The starting design is a 64-residue minibinder with four strands and a helix, modelled against a bacterial protein containing a transposase IS200-like domain. Structures and binding effects here are all model predictions, and experiments could show something different.

Target sequence: MVTAACYEHNPIIGHSAARMAEFETELVEACHEFGVHVYAWCVLLNHYHILIQTDDIQGFRIRLGKLHGSTSFRWNGEEDKRGRKVWYQSFERPMRSEAHFWASVNYIHNNPVRHGYCRKWQDWSFSSASTFIDQFGREETLKIWNEYPTLDYGKGWDD

Starting binder: MEKTIYLTIDGRRFRLEVFEKNGRDLALLFDLDAEGGESYQFSNPPEDDEELKAVAADVYRELR

Modelled complex:
Amino acid sequence: MVTAACYEHNPIIGHSAARMAEFETELVEACHEFGVHVYAWCVLLNHYHILIQTDDIQGFRIRLGKLHGSTSFRWNGEEDKRGRKVWYQSFERPMRSEAHFWASVNYIHNNPVRHGYCRKWQDWSFSSASTFIDQFGREETLKIWNEYPTLDYGKGWDD
Amino acid sequence: MEKTIYLTIDGRRFRLEVFEKNGRDLALLFDLDAEGGESYQFSNPPEDDEELKAVAADVYRELR
């Protein structure tokens, strides 16, 4: 799982619905262009999460760096904030088990609810939630949700 | 339907964006007075502006 956050938790991604939608598209396209399989993603106001499979994590981080550079240039220009630092850092966590993988999927999809952005994780429009439900069907999605709870998962990651 | 409305809820200033994504009408309510940035999303926003503002207020009060 890869996570990247805006500098000082500033909600730069979440400047508008249009920017969030544009960034979601660019993030997913960057993954596809690099040739990684994407299991889940979520775009939030000040950070994002993606769960991918790759043999070349360092190459993927370089590709994300290109995306971070291009968004910094564009968003700073749009807001007339030349020289603003947009991205703070990114980090990856390898999946250590099947249970860890599914808990991470559920964490990614539930992250907007943890932040209080929406009531139900299925409702967040800037994530893979709808794609995941379409792929697995509602019954299997609910089974995965109940079997792999997200309780303390990711505790301390947003502080 | 795409529109932007400014409103006050419980003494706080908000920007409400109504937009369409994947064939669904959605609303995103931005808290303009929040430091770390807060927003709240809901589905099927009413077309009437006064109903829309009332729903947005209810969503904010539920999720805050």
């Amino acid at each position: 799982m890869v996570t990247a956050a805006c500098y000082e938790h500033n909600p730069i991604i979440g400047h508008s619905a249009a920017r969030m939608a544009e960034f979601e598209t660019e993030l997913v396209e960057a993954c596809h262009e690099f040739g990684v399989h994407v299991y889940a993603w979520c775009v939030l106001l000040n950070h994002y999460h993606i769960l991918i499979q790759t043999d070349d994590i360092q190459g993927f981080r370089i590709r994300l760096g290109k995306l971070h550079g291009s968004t910094s240039f564009r968003w700073n220009g749009e807001e007339d904030k030349r020289g603003r630092k947009v991205w703070y850092q990114s980090f990856e966590r390898p999946m250590r088990s099947e249970a860890h993988f599914w808990a991470s999927v559920n964490y990614i999809h539930n992250n907007p609810v943890r932040h209080g952005y929406c009531r139900k994780w299925q409702d967040w429009s800037f994530s893979s939630a709808s794609t995941f439900i379409d792929q697995f069907g509602r019954e299997e999605t609910l089974k995965i949700w109940n079997e792999y709870p997200t309780l303390d998962y990711g505790k301390g990651w947003d502080d | 339907m795409e529109k932007t409305i400014y409103l006050t809820i419980d003494g706080r200033r908000f920007r409400l964006e109504v937009f369409e994504k994947n064939g669904r009408d959605l609303a995103l309510l931005f808290d303009l007075d929040a430091e770390g940035g807060e927003s709240y999303q809901f589905s099927n926003p009413p077309e009437d502006d006064e109903e829309l503002k009332a729903v947005a207020a209810d969503v904010y009060r539920e999720l805050r």

The binder lays its strands across the target. On its second strand, R15 and E17 hydrogen-bond to the backbone of target H15 and A17, F19 rests against target A17 and F126, and K21 forms a salt bridge with target E24. The third strand contributes L28 and F30, while the fourth runs past target L45 and G116 and places Q41 by target Y117 and D123–S125. The binder's helix reaches target C118 and R119 through E62 and L63.

Each round mutates the parent sequence, meaning the best design so far, and is judged against it.

Round one makes R15S/L63D, and the predicted verdict is strongly destabilizing for binding. In the parent, R15 bonds to the backbone of target H15, and L63 leans on target C118 and R119. The variant has no reliable placement, so its contacts are unknown. Serine may be too short, or aspartate a poor substitute for a greasy leucine, but the effects cannot be separated.

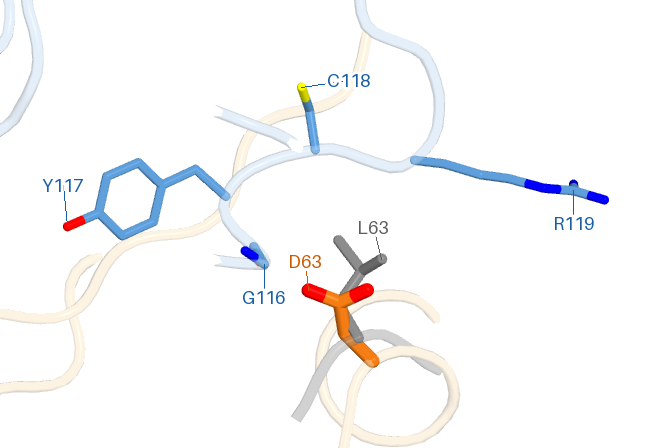
L63D, with the variant laid onto the earlier pose near target C118 and R119; the old side chain is gray, the new one orange and target residues blue. Dashes in these pictures mark polar contacts in a single prediction; a bond that most other predictions lack is treated as absent in the text.

With E62K in round two, the predicted strength of binding holds about level. The binder's helix loses its salt bridge to target R119, and the lysine finds no lasting contact. Since even a charge reversal is tolerated, that bridge probably contributes little. The parent stays.

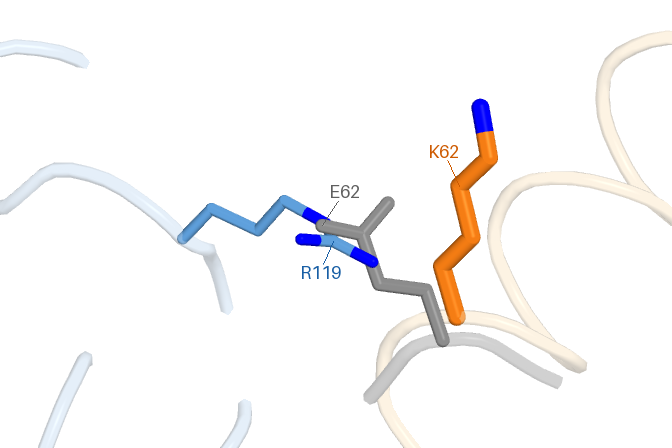
E62K beside target R119.

Round three's Y6E/L63M variant is predicted to bind more avidly than the parent. Position 6, on the first strand, has no steady hold on the target as either residue. M63 lies against target C118 and R119 as leucine did, while binder Y40 loses touch with target G116. Flexible methionine may fit better, though the contacts don't explain the gain or assign it to either mutation. Both carry forward.

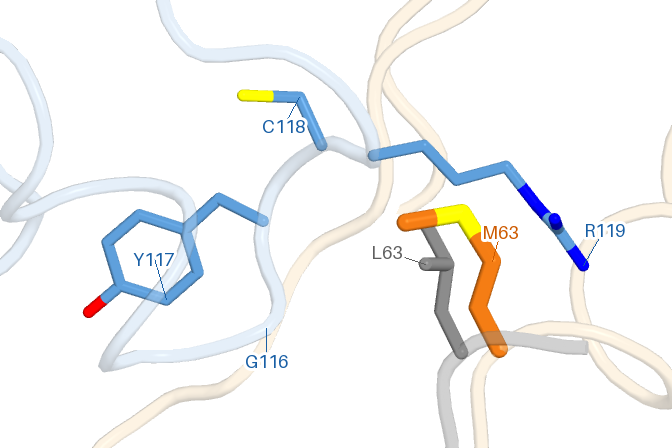
L63M with target G116, Y117, C118 and R119.

Round four tests E38N, and the computed verdict is beneficial. On the fourth strand, glutamate only grazes target L45 and Y117; asparagine does the same and also brushes target H115. Such faint contacts explain little, but a shorter, uncharged side chain may be easier to accommodate beside these largely nonpolar neighbors. N38 joins the parent sequence.

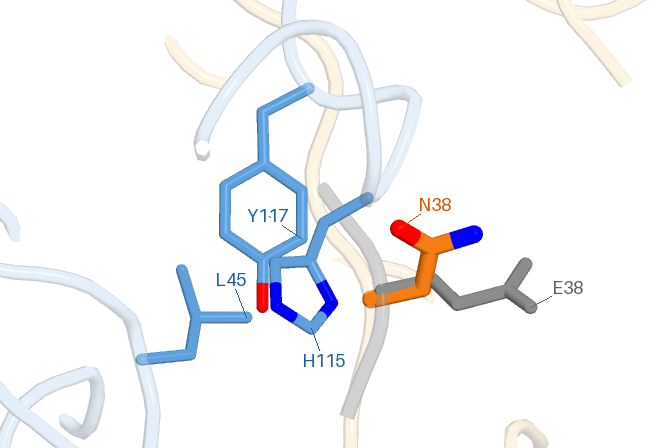
E38N near target L45, H115 and Y117.

In round five, F30Y/N38H probably binds worse, according to the prediction. Binder position 30 trades its contact with target S16 for a hydrogen bond to the backbone of target A17. H38 settles against target G116 and Y117 and bonds to the G116 backbone, while binder S39 loses target L45. New hydrogen bonds need not pay off, since polar groups must shed water to make them.

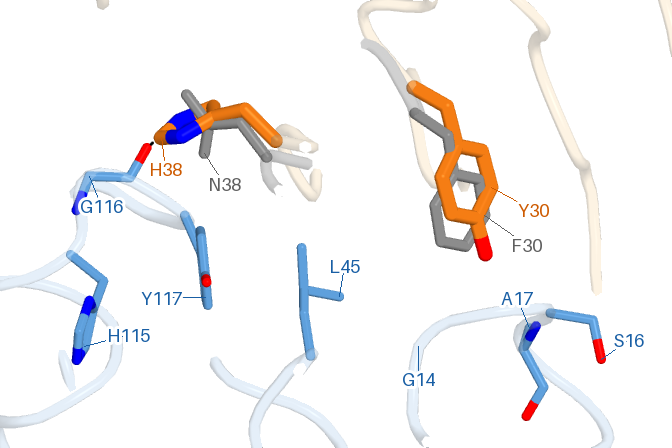
F30Y and N38H with target S16, A17, L45, G116 and Y117.

With K21Q in round six, the modelled complex seems more loosely bound. The binder's lysine lies along target A21, S125 and F126, bonds to the S125 backbone and pairs its charge with target E24. Glutamine touches and hydrogen-bonds to S125 but gives up the rest. Lysine's long carbon chain and positive tip both appear useful here.

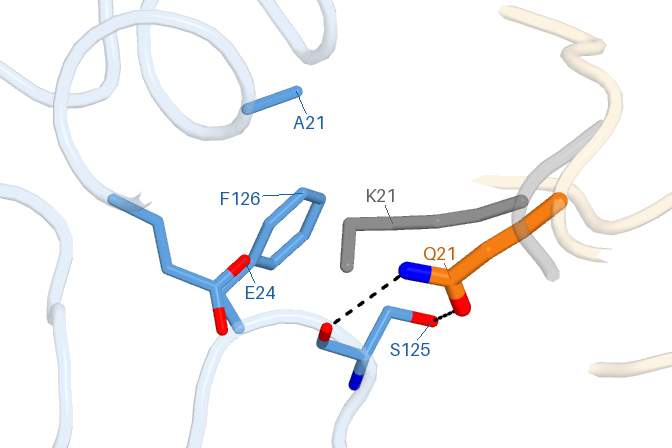
K21Q among target A21, E24, S125 and F126.

Round seven brings E17V/R24Y, predicted to be severely destabilizing for binding. In the parent, E17 rests on target S16 and bonds to the backbone of target A17, whereas R24, on the third strand, only skims target D123. The variant cannot be placed with confidence. Valine's side chain cannot hydrogen-bond, which makes it a plausible culprit, but R24Y may contribute too.

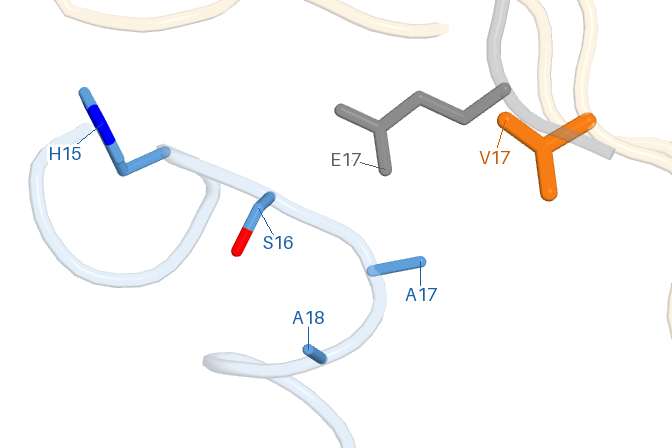
E17V beside target H15, S16, A17 and A18.

For G36W/Q41N in round eight, predicted binding strength shrinks sharply. Binder G36 sits in a loop and bonds through its backbone to target N46. Binder Q41 pairs backbone to backbone with target Y117, lies on W124 and hydrogen-bonds to D123 and S125. No dependable pose emerges for the variant. Asparagine may fall short of that network, and tryptophan may distort a loop suited to glycine.

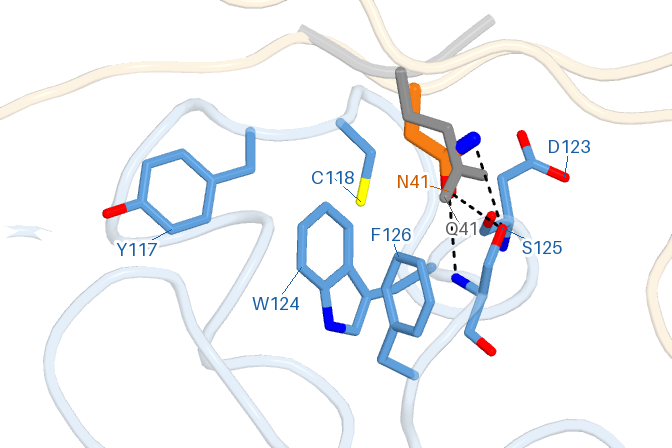
Q41N with target Y117, D123, W124 and S125.

Round nine takes F30Y alone, and it is expected to bind less avidly than the parent. The tyrosine again exchanges contact with target S16 for a bond to the backbone of target A17. Binder E17 and E62 gain some packing, against target A17 and R119 respectively, without making up the difference. The hydroxyl may be awkward so near the backbone that E17 already engages, and it could account for round five's loss.

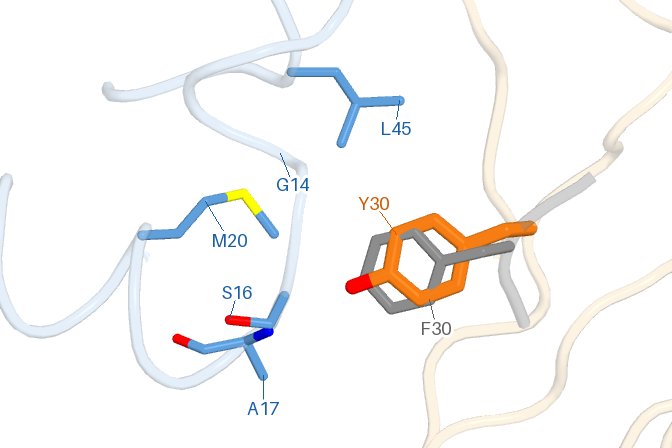
F30Y with target G14, S16, A17, M20 and L45.

Round ten combines K21Q/F30I, and the computed verdict is heavily detrimental. The mutations replace the binder's charge partner for target E24 and its ring against target S16, and the variant's position is too uncertain to read contacts from. K21Q alone cost less, suggesting that branched isoleucine adds to the damage, at least in this pairing.

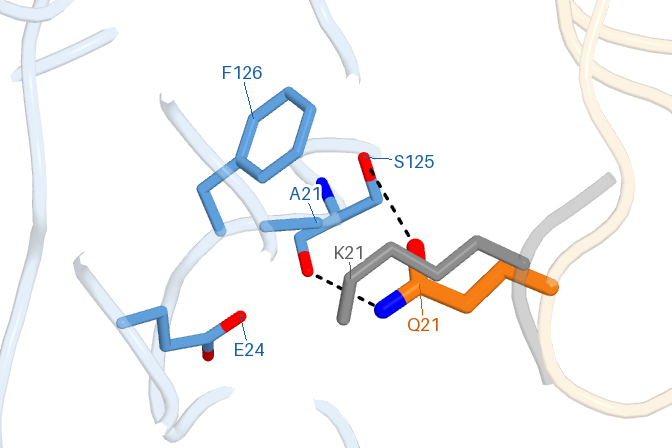
K21Q near target A21, E24, S125 and F126.

The E17H variant of round eleven probably binds far worse, the model says. Histidine still touches target S16, and binder F30 picks up target G14, but the hydrogen bond to the backbone of target A17 disappears. This single mutation suggests that the bond matters a great deal, and that a stiff ring cannot present an acceptor where glutamate does.

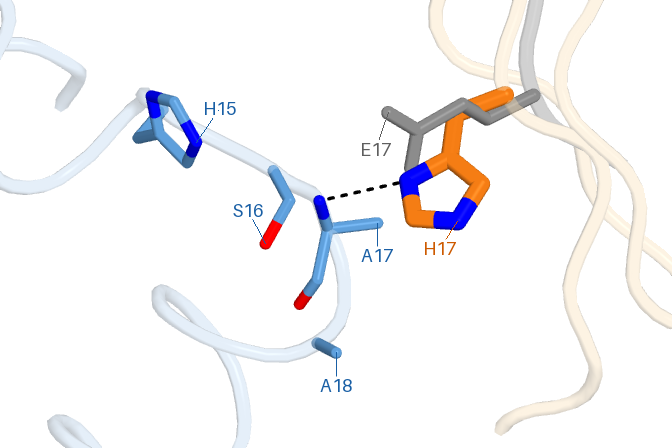
E17H next to target H15, S16, A17 and A18.

With E17H/F30W in round twelve, the predicted complex seems much more loosely bound. Both original side chains meet target S16, and with larger rings in their place the binder finds no convincing seat. E17H already causes a large loss alone, so all we learn about tryptophan is that it offers no rescue.

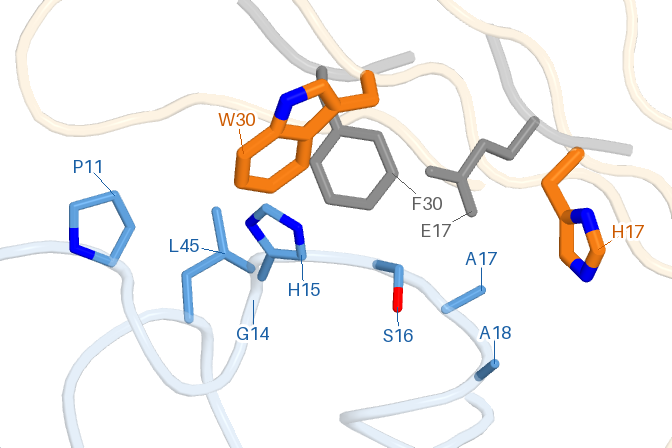
F30W and E17H with target P11, G14, S16, A17 and L45.

Round thirteen tries K21L/N38K, which comes out as destabilizing for predicted binding. L21 keeps only a contact with target S125, losing the backbone bond there, the salt bridge to target E24 and the packing against target A21 and F126. K38 bonds to the backbone of target H115 and lies against target G116 and Y117. The losses at binder position 21 echo K21Q and may explain the result, though neither mutation is tested alone.

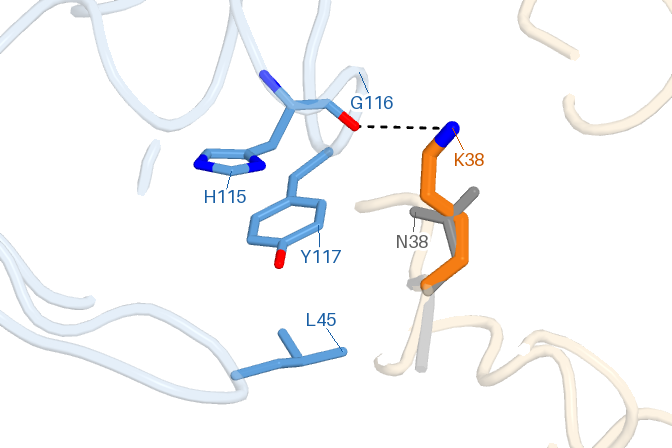
N38K with target L45, H115, G116 and Y117.

For N38F/S39W in round fourteen, computed binding strength drops steeply. F38 presses against target G116 and Y117. Where serine simply touched target L45, W39 also reaches target M20, W124 and F126 and bonds to the backbone of target G14. Meanwhile binder L28 loses W124 and F126, so the tryptophan seems to displace a neighbor that was already serving this hydrophobic patch.

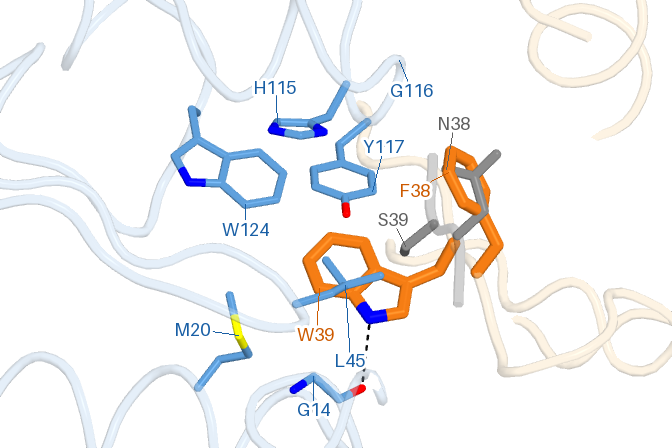
S39W and N38F with target G14, M20, L45, G116, Y117 and W124.

Round fifteen's E17R/L26F variant is predicted to bind far less avidly than the parent. R17 loses the backbone bond and only brushes target A17 and A18. F26 lies against target D123 and S125, where leucine just grazed S125. The interface appears to shift: binder F19 leaves target A17 and F126 for S125, and binder R15 lets go of target H15. New bonds from binder N22 and S43 to target S130 and D123, respectively, do not compensate. Arginine's inability to accept a hydrogen bond is a likely factor, though L26F may share the blame.

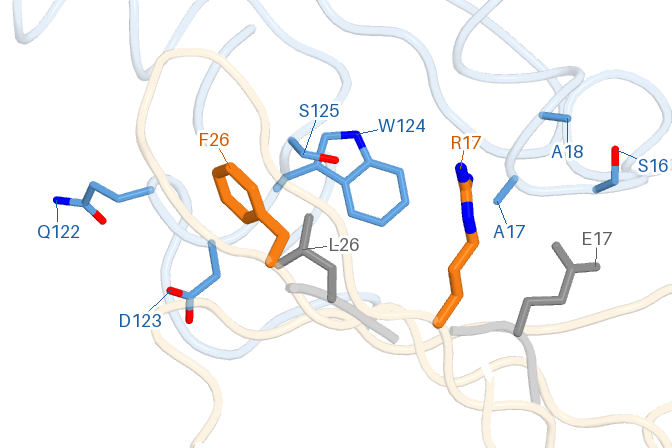
E17R and L26F with target S16, A17, A18, D123 and S125.

Round sixteen tests E17Q/S39A, and the predicted verdict is beneficial. Glutamine preserves both the contact with target S16 and the bond to the backbone of target A17, while alanine still touches target L45. Binder F30 gains target G14, and binder R15 loses its bond to target H15. Glutamine offers glutamate's reach without its charge, and alanine removes a hydroxyl from a greasy neighborhood. Either could explain the gain, and both carry forward.

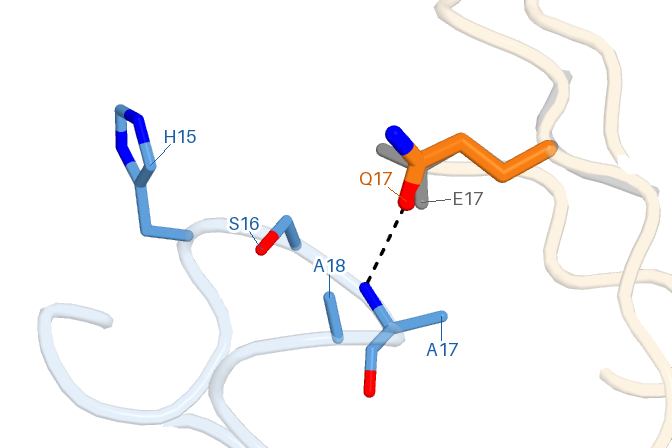
E17Q beside target H15, S16, A17 and A18.

In round seventeen, L28Q/A39Y probably binds much worse, going by the prediction. The parent's L28 nestles against target A17, W124 and F126, with A39 on target L45, but the variant yields no trustworthy pose. A polar amide may suit that patch poorly, and tyrosine may crowd it as tryptophan seemed to.

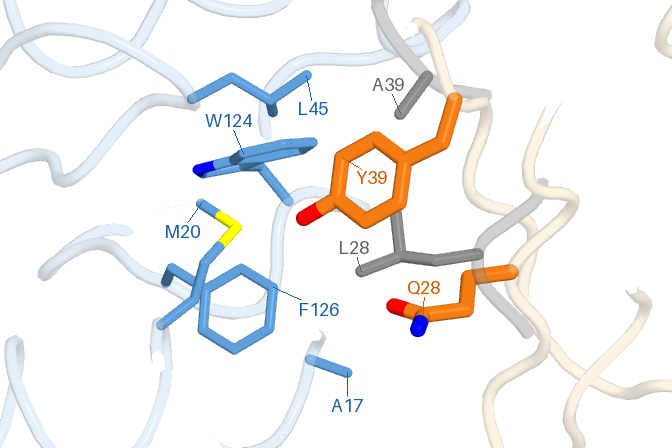
A39Y and L28Q with target A17, M20, L45, W124 and F126.

The best design overall comes from round sixteen and carries Y6E/E17Q/E38N/S39A/L63M. It is predicted to bind far better than the start, with a confidently modelled interface.

Final binder: MEKTIELTIDGRRFRLQVFEKNGRDLALLFDLDAEGGNAYQFSNPPEDDEELKAVAADVYREMR

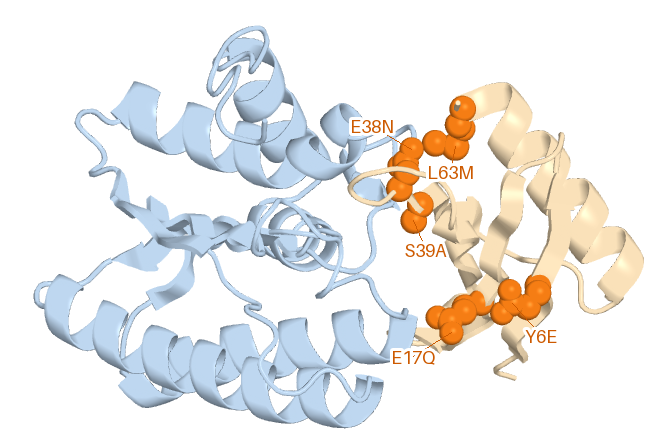
The final complex, with the target pale blue, the binder pale orange and the side chains that differ from the start as orange spheres.

For this target, the predictions favor a hydrophobic center ringed by well-placed polar groups. Binder F19 and L28 cover the patch around target A17, W124 and F126, and phenylalanine at 30 lies against target G14 and S16. The clearest polar preferences are glutamine or glutamate at binder position 17, reaching the backbone of target A17, and lysine at 21, meeting target E24 and S125. Binder Q41 and G36 also look worth keeping for their hydrogen bonds, although they were only mutated together.

Near target L45, the predictions favor modest side chains, with asparagine at binder position 38 and alanine or serine at 39. Methionine or leucine at 63 suits target C118 and R119, while the salt bridge from binder position 62 appears optional. The things to avoid are losing the hydrogen bond at 17 or the lysine at 21, adding a hydroxyl at 30 and, more tentatively, putting a polar residue at 28 or a large ring at 39. Extra contacts seem to be of little use when they cost the binder ones that already fit.